The target is a HEPN domain-containing protein.

Target sequence: MEQNRTNKTLKWCFKIKNGLKAVEPNERLSKSYLEEAKSSLARAEKDFQEGDLLWASVVIYYSDYYALYSFLQRIGLKCENHACSISAVKYLLGEEKTKIINEHKDKRIDAQYYMKIGKEEEIEEMLKEAKEFVSMFDGIVSDINDEEVQAYRDAMIPNDKATANEQSNAKANNED

Starting binder sequence: MSEIAKKIKRELIAAAKEVAEGKTGDEFFNKLDKAVMEFLRSREKLSPDEERILKNAFLSIFIGPAKLRQ

Here is the predicted structure of the unmutated complex.
């Protein structure tokens, strides 16, 4: 059930204007996003210590997202739609790797949209979870080699190997 | 304001227009997410005053509409 729903979401994500797009893998940009994740998380902790709970909960989510997005840049996926970015990572790395960011995404929506700010204890737990999430993606991105990058890119096309045209398949992918 | 701050402000205004029109779906989140991520990536290039102004503007998007719905 979840695998089939993820596959349908992934197909939709490749079709929408601001969704998933294959681009060149970019290790430098990936590293830059990972550093942005760490920097944003440190800022979220300062906001929390200063009593700015609403802003802290917002920044926590984006810290997670930068870490997740660093993986997408490492393997050459561009995406402006956060749900699609998370769906792609769920497809490639499994649900367990996206559990934390999805929980934080929901709490960010509660805070930004419904004015439902978590209690201080809850925000503190979110910070701990975000530290674990960023560290996990730091490890994943640091361990990926070029052969694994290609394997992830091959998996991005979940259906038939001869998807549109067999000749276009040979031409389109040789410029990596 | 710097060019970076002006860009972030334009993106914030685009998101605020969605809220003002009662449109709070995917398009609003796409615009909001874009503006927030640009702000976070650019904060070292922003003056302390620019950072404070933009942060408060992001937060006010939600407080303003919520109060108006009462």
């Amino acid at each position: 059930m979840e695998q089939n729903r993820t596959n349908k979401t992934l197909k939709w994500c490749f079709k929408i204007k601001n969704g998933l797009k294959a681009v060149e893998p970019n290790e430098r940009l990936s590293k830059s996003y990972l550093e942005e994740a760490k920097s944003s998380l440190a800022r979220a902790e300062k906001d929390f210590q200063e009593g700015d709970l609403l802003w802290a909960s917002v920044v926590i989510y984006y810290s997670d997202y930068y870490a997740l997005y660093s993986f997408l840049q490492r393997i050459g996926l561009k995406c402006e739609n956060h749900a699609c970015s998370i769906s792609a990572v769920k497809y490639l790395l499994g649900e367990e790797k996206t559990k934390i960011i999805n929980e934080h995404k929901d709490k960010r929506i509660d805070a930004q949209y419904y004015m439902k700010i978590g209690k201080e204890e809850e925000i503190e737990e979110m910070l701990k979870e975000a530290k674990e999430f960023v560290s996990m993606f730091d490890g994943i991105v640091s361990d990926i080699n070029d052969e694994e990058v290609q394997a992830y890119r091959d998996a991005m096309i979940p259906n038939d190997k001869a998807t549109a045209n067999e000749q276009s398949n040979a031409k389109a992918n040789n410029e990596d | 304001m710097s060019e970076i701050a002006k860009k972030i402000k334009r993106e914030l205004i685009a998101a605020a227009k969605e809220v003002a029109e009662g449109k709070t779906g995917d398009e609003f989140f796409n615009k909001l997410d874009k503006a927030v991520m640009e702000f976070l990536r650019s904060r070292e290039k922003l003056s302390p005053d620019e950072e404070r102004i933009l942060k408060n503007a992001f937060l006010s998007i939600f407080i303003g509409p919520a109060k108006l719905r009462q």

The structures and binding effects described here, however plausible, are computed predictions and have not been measured.

Does M37V, in the binder's second helix, reduce its affinity for the target?

Result: Yes, it reduces the predicted affinity. Binder Met37 lies against target Tyr62, Tyr65 and Tyr66, and its backbone forms a hydrogen bond with Tyr66. With valine, the binder cannot be placed reliably on the target, so its new contacts are unknown. A long, flexible methionine probably fits among these aromatic rings in a way that a short, branched valine cannot. Met37 stays.

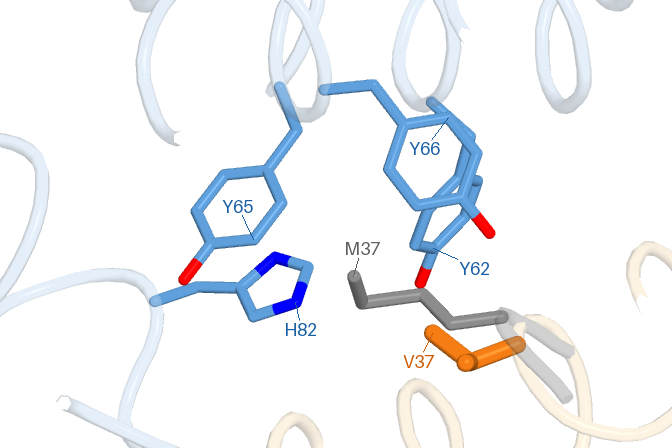
M37V beside target Tyr62, Tyr65, Tyr66 and His82, with the old side chain in gray, the new one in orange and the target's residues in blue. These views use one predicted model apiece and draw its polar contacts as dashes; the description keeps to bonds found in a majority of the models.

Does the K55W variant, altered in the third helix, bind more tightly or more loosely than the best design so far?

Result: More loosely, according to the prediction. Binder Lys55 makes a salt bridge with target Asp52 and rests against target Trp55. The variant yields no dependable model of the complex, but tryptophan has no charge to pair with the aspartate, and its bulk may also be hard to accommodate. The lysine is kept.

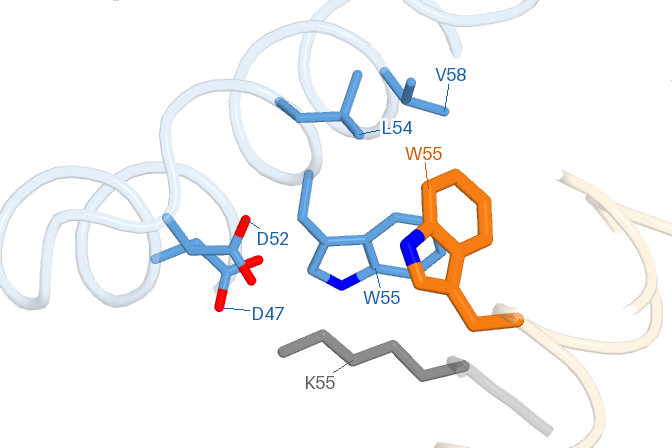
K55W on the binder, shown with target Asp47, Asp52, Leu54, Trp55 and Val58.

Would I63K, farther along the third helix, be a gain or a loss for binding?

Result: Neither one; predicted binding is about the same. Binder Ile63 touches target Met115, whereas the lysine finds no lasting partner, and the binder shifts on the target. Binder Lys55 and Leu59 lose contact with target Trp55, while binder Leu54 picks it up. Binder Lys55 now meets target Leu54, and binder Phe62 meets target Ile109. These gains and losses may cancel out, and the substitution is not carried forward.

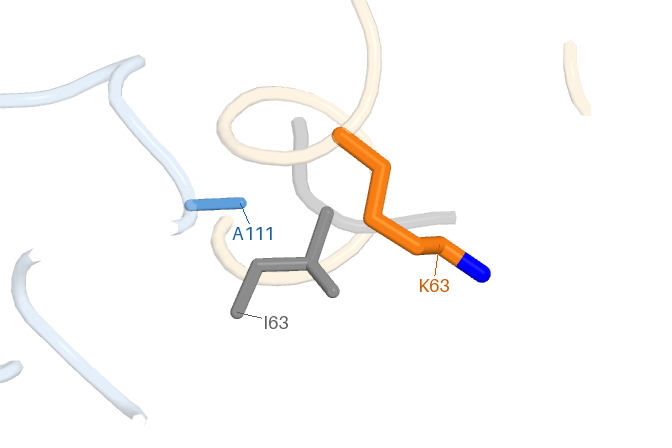
I63K near target Ala111, with the old binder superimposed on the new pose.

Consider R41K, in the second helix. Does it raise, lower or preserve binding?

Result: It is predicted to preserve it. Binder Arg41 lies along target Tyr33, Glu36 and Tyr66, while lysine only grazes Glu36. Elsewhere, binder Arg43 gains a salt bridge with target Asp47. That bridge may compensate, or the contacts of Arg41 may have been worth little in the first place. The starting sequence remains the best design so far.

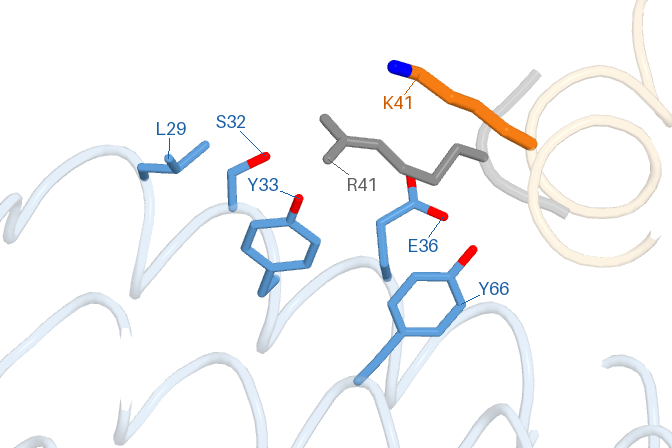
R41K with target Tyr33, Glu36 and Tyr66 among the surrounding residues.

Would V36W/K55Y, which alters both the second and third helices, hurt the binder's grip on the target?

Result: Yes, the computed binding is far weaker. Before the change, binder Val36 sits against target Tyr62, and binder Lys55 pairs with target Asp52 while touching target Trp55. Afterward there is no trustworthy placement to inspect. Tryptophan may crowd the space that valine occupies, and tyrosine gives up the positive charge at position 55, just as K55W does. The blame cannot be divided between the two substitutions, and both are dropped.

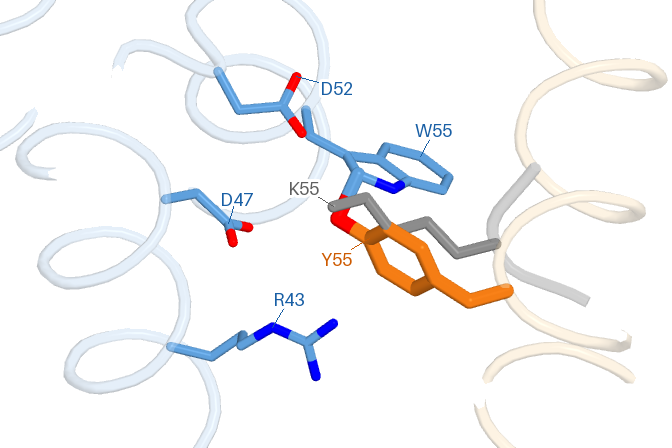
K55Y on the binder, shown with target Arg43, Asp47, Asp52 and Trp55.

True or false: relative to the best design so far, R41E in the second helix would favor binding.

Result: True, and the predicted gain is large. Binder Glu41 gives up the arginine's contact with target Tyr33, stays against target Glu36 and Tyr66, and adds a hydrogen bond to Tyr66. A carboxylate is a good acceptor for a tyrosine hydroxyl, which may explain why glutamate does better than either arginine or lysine. Charge matching alone would suggest the opposite outcome, since target Glu36 is also acidic. R41E is carried forward in the new best design so far.

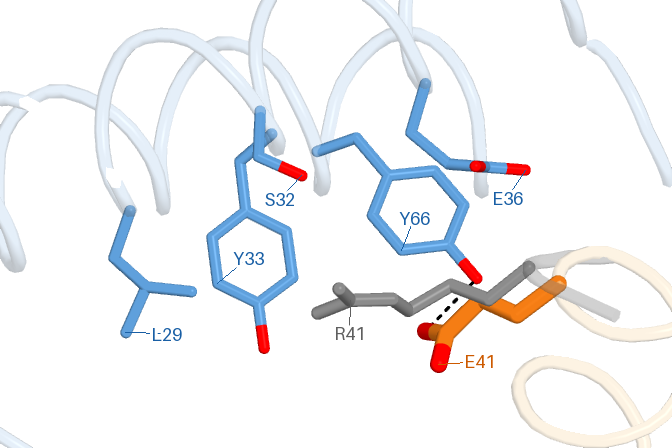
R41E with target Tyr33, Glu36 and Tyr66 among the surrounding residues.

Does L40Q, next door in the second helix, reduce the binder's affinity?

Result: No, it leaves the modelled affinity about as it is. Binder Leu40 leans on target Tyr62, and glutamine leans on target Val59 instead. The carbon portion of glutamine can still pack against a neighbor despite its polar tip, so one contact may simply stand in for the other. Leu40 is retained.

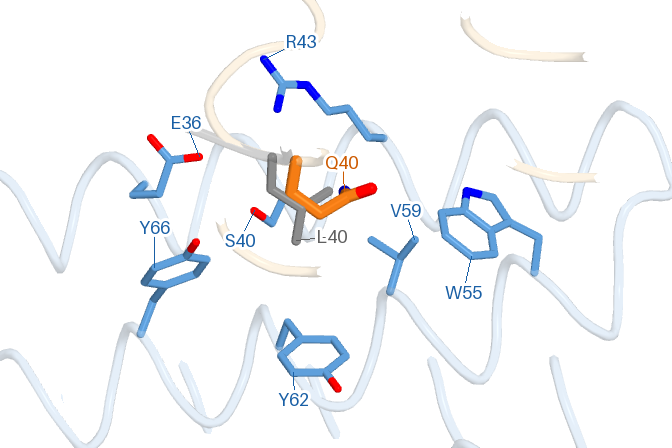
L40Q amid target residues including Trp55, Val59, Tyr62 and Tyr66.

Does the R43S variant, also altered in the second helix, hold the target more tightly or more loosely than the best design so far?

Result: Neither; it is expected to bind about as well. Binder Arg43 lies against the target's own Arg43, bringing two positive charges close together. Serine removes that pairing but hardly reaches the target residue, and binder Phe62 gains a contact with target Val58. Relief from repulsion may be offset by the lost packing. The binder keeps its arginine.

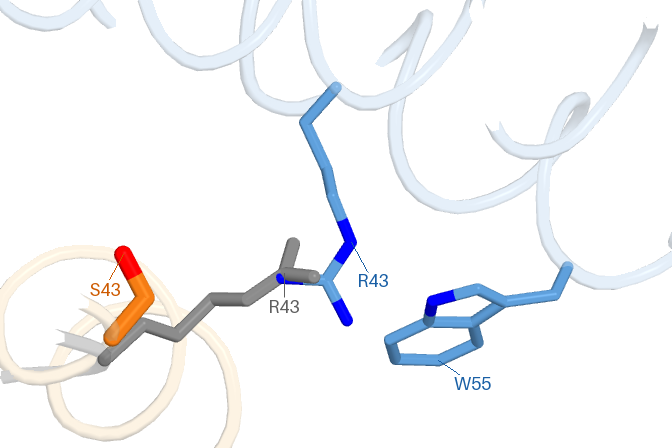
R43S on the binder, shown with target Arg43 and Trp55.

Would F29W/F58I, with one substitution in the second helix and one in the third, be a gain or a loss for binding?

Result: A large predicted gain. Binder Trp29 contacts target Arg108 and Ile109, just as Phe29 does, and binder Ile58 takes over from Phe58 against target Trp55. The new contacts appear elsewhere: binder Phe62 reaches target Val58 and Arg108, and binder Ala66 reaches target Tyr113.

The broader ring at position 29 may cover its partners more fully, or the smaller side chain at position 58 may let the third helix settle closer. Neither substitution is tested alone, so the credit belongs to the pair. Both join R41E in the best design so far.

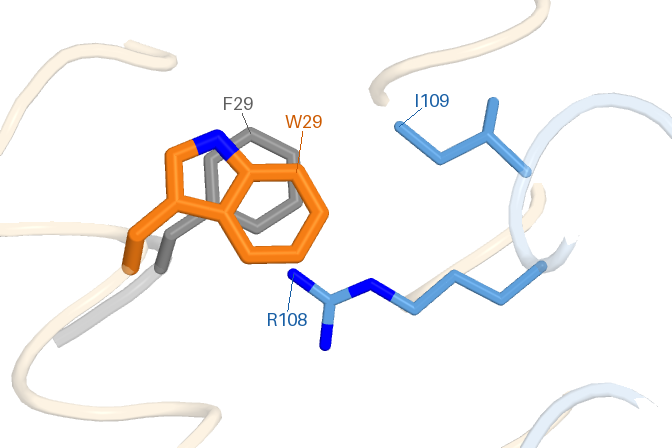
F29W beside target Arg108 and Ile109.

Consider D33L, in the second helix. Does it raise, lower or preserve binding?

Result: It lowers predicted binding sharply. Binder Asp33 nestles against target Tyr62 and His82, forms hydrogen bonds with both, and makes a salt bridge with target Arg108. No reliable bound arrangement emerges for the variant. Leucine's side chain can make none of those polar bonds, so it probably leaves the target's polar groups facing a greasy surface without a partner. Asp33 stays.

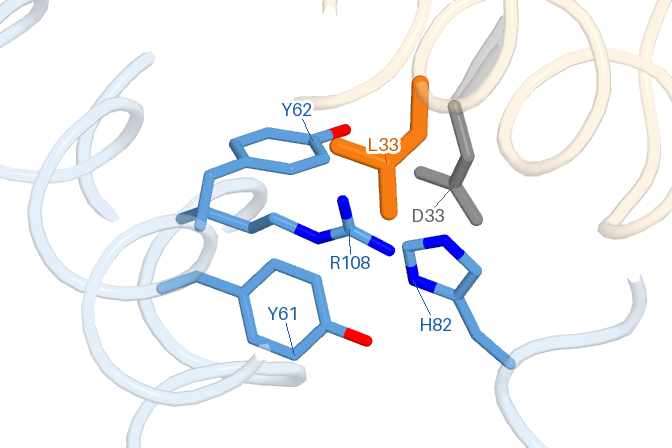
D33L with target Tyr61, Tyr62, His82 and Arg108, the variant superimposed on the earlier design's pose.

Would D33N/F39Y, both in the second helix, hurt the binder's grip?

Result: No, binding is predicted to hold steady. Binder Asn33 keeps the packing and hydrogen bonds with target Tyr62 and His82 but loses the salt bridge to target Arg108. Binder Tyr39 rests on target Trp55, as the phenylalanine does. Meanwhile, binder Arg43 gains a hydrogen bond to target Ser39, and binder Lys67 loses touch with target Tyr113.

Set beside D33L, this suggests that hydrogen bonding matters more than charge at position 33, although F39Y could be masking a cost. Neither substitution is adopted.

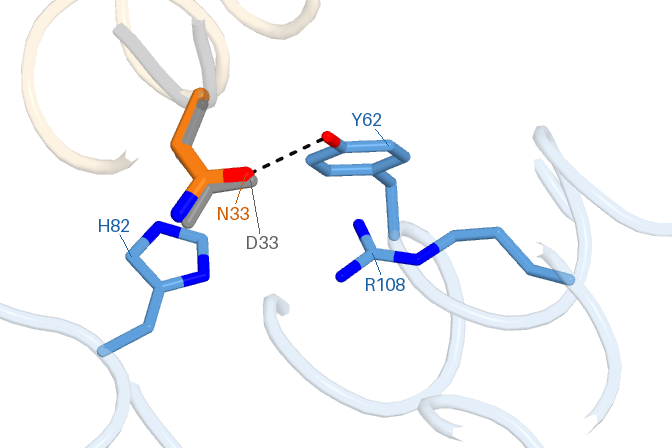
The D33N substitution of D33N/F39Y, beside target Tyr62, His82 and Arg108.

True or false: relative to the best design so far, P65I in the third helix would favor binding.

Result: True; the computed binding improves. Binder Pro65 only brushes target Ile109, whereas isoleucine packs against it, and binder Phe62 comes into contact with Ile109 too. Binder Lys67 loses its contact with target Tyr113, and binder Arg69 its salt bridge with target Asp110. Better hydrophobic coverage of Ile109 plausibly outweighs those losses. Replacing proline may also steady the helix by restoring a backbone hydrogen bond donor. P65I is carried forward.

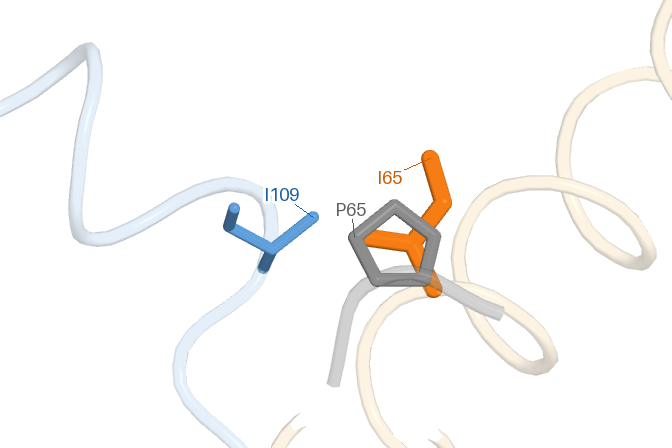
P65I beside target Ile109.

Does L59I, in the third helix, reduce the binder's affinity?

Result: No, the predicted affinity is essentially unchanged. Leucine and isoleucine at binder position 59 both contact target Leu54 and Trp55. They are equal in size and similarly hydrophobic, and this patch seems indifferent to where the side chain branches. Leu59 remains.

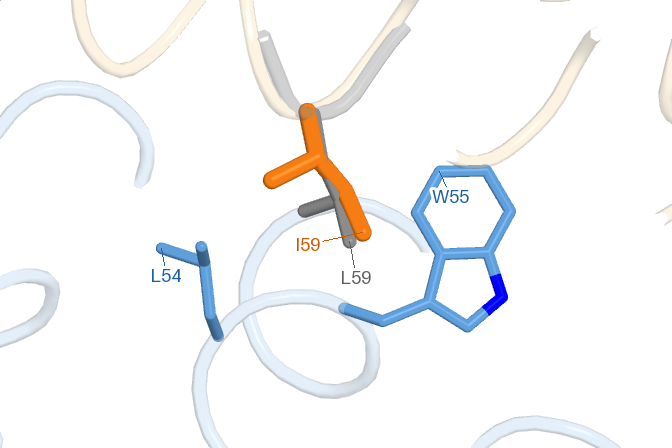
L59I beside target Leu54 and Trp55.

Does the I58M variant, altered one residue earlier in that helix, bind more tightly or more loosely than the best design so far?

Result: Neither; it is modelled to bind about as well. Methionine keeps the isoleucine's contact with target Trp55. Elsewhere, binder Leu40 gains a contact with target Val59, binder Phe62 with target Tyr62, and binder Ala66 with target Ile109. These additions bring no clear benefit, and the contacts alone do not explain why. Ile58 is kept.

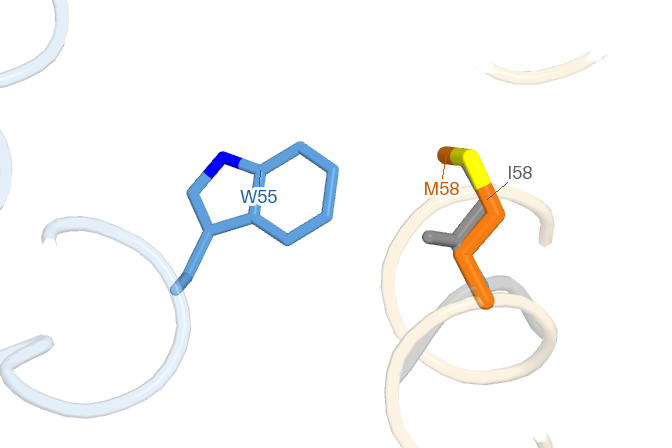
I58M beside target Trp55.

Would D33N on its own, in the second helix, be a gain or a loss for binding?

Result: Neither one, by the prediction. Binder Asn33 still sits against target Tyr62 and His82 and keeps the hydrogen bond to Tyr62. It loses the bond to His82 and trades the salt bridge with target Arg108 for a hydrogen bond, while binder Ala66 gains a contact with target Gln112. With no second substitution to cloud the comparison, this supports the inference that position 33 needs a hydrogen-bonding side chain but can do without a charge. Asp33 is retained.

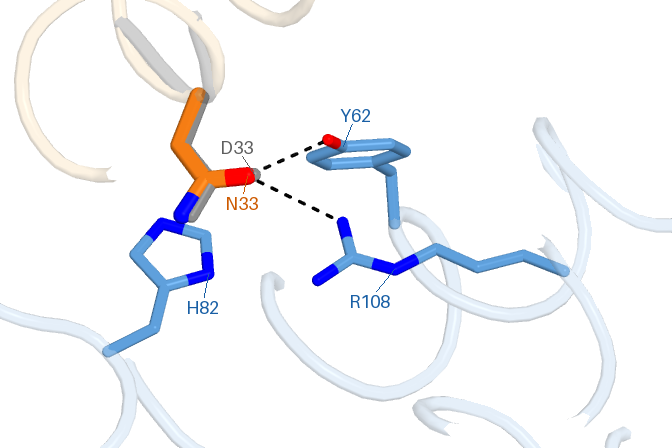
D33N as a single substitution, beside target Tyr62, His82 and Arg108.

The best design overall is F29W/R41E/F58I/P65I. It is predicted to bind far better than the starting sequence, and its interface is modelled with confidence.

Final binder sequence: MSEIAKKIKRELIAAAKEVAEGKTGDEFWNKLDKAVMEFLESREKLSPDEERILKNAILSIFIGIAKLRQ

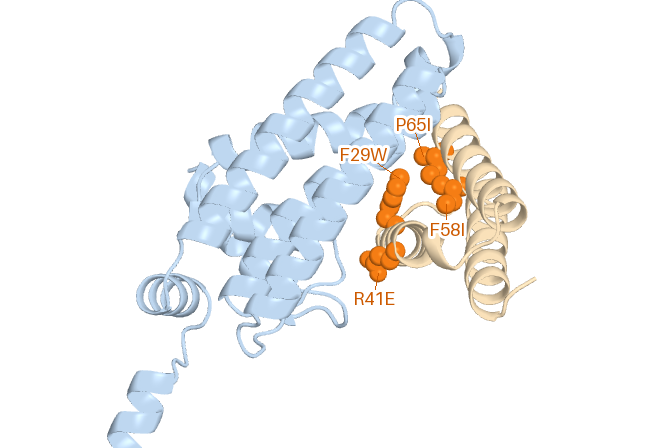
The whole final complex, with the target in pale blue, the binder in pale orange and the side chains of F29W/R41E/F58I/P65I as orange spheres.

Against this target, the predictions favor a second helix that combines packing with well-placed hydrogen bonds. Binder position 33 calls for a small polar side chain, aspartate or asparagine, facing target Tyr62, His82 and Arg108. Position 37 is well served by a long, flexible methionine among target Tyr62, Tyr65 and Tyr66. At position 41, a glutamate that can hydrogen-bond to target Tyr66 is much preferred to a positive residue.

Along the third helix, the predictions favor lysine at binder position 55, opposite target Asp52, and aliphatic side chains around target Trp55: isoleucine or methionine at 58, and leucine or isoleucine at 59. Target Ile109 is best covered by hydrophobic binder residues, here Ile65, Phe62 and the second helix's Trp29, though the benefit of Trp29 is seen only together with F58I. Binder positions 40, 43 and 63 tolerate the polar replacements tried.

The changes to avoid, as far as the predictions go, are a nonpolar residue such as leucine at binder position 33, a short branched one at 37, and a bulky aromatic in place of Lys55. Tryptophan at 36 is also suspect, although it is never tested alone.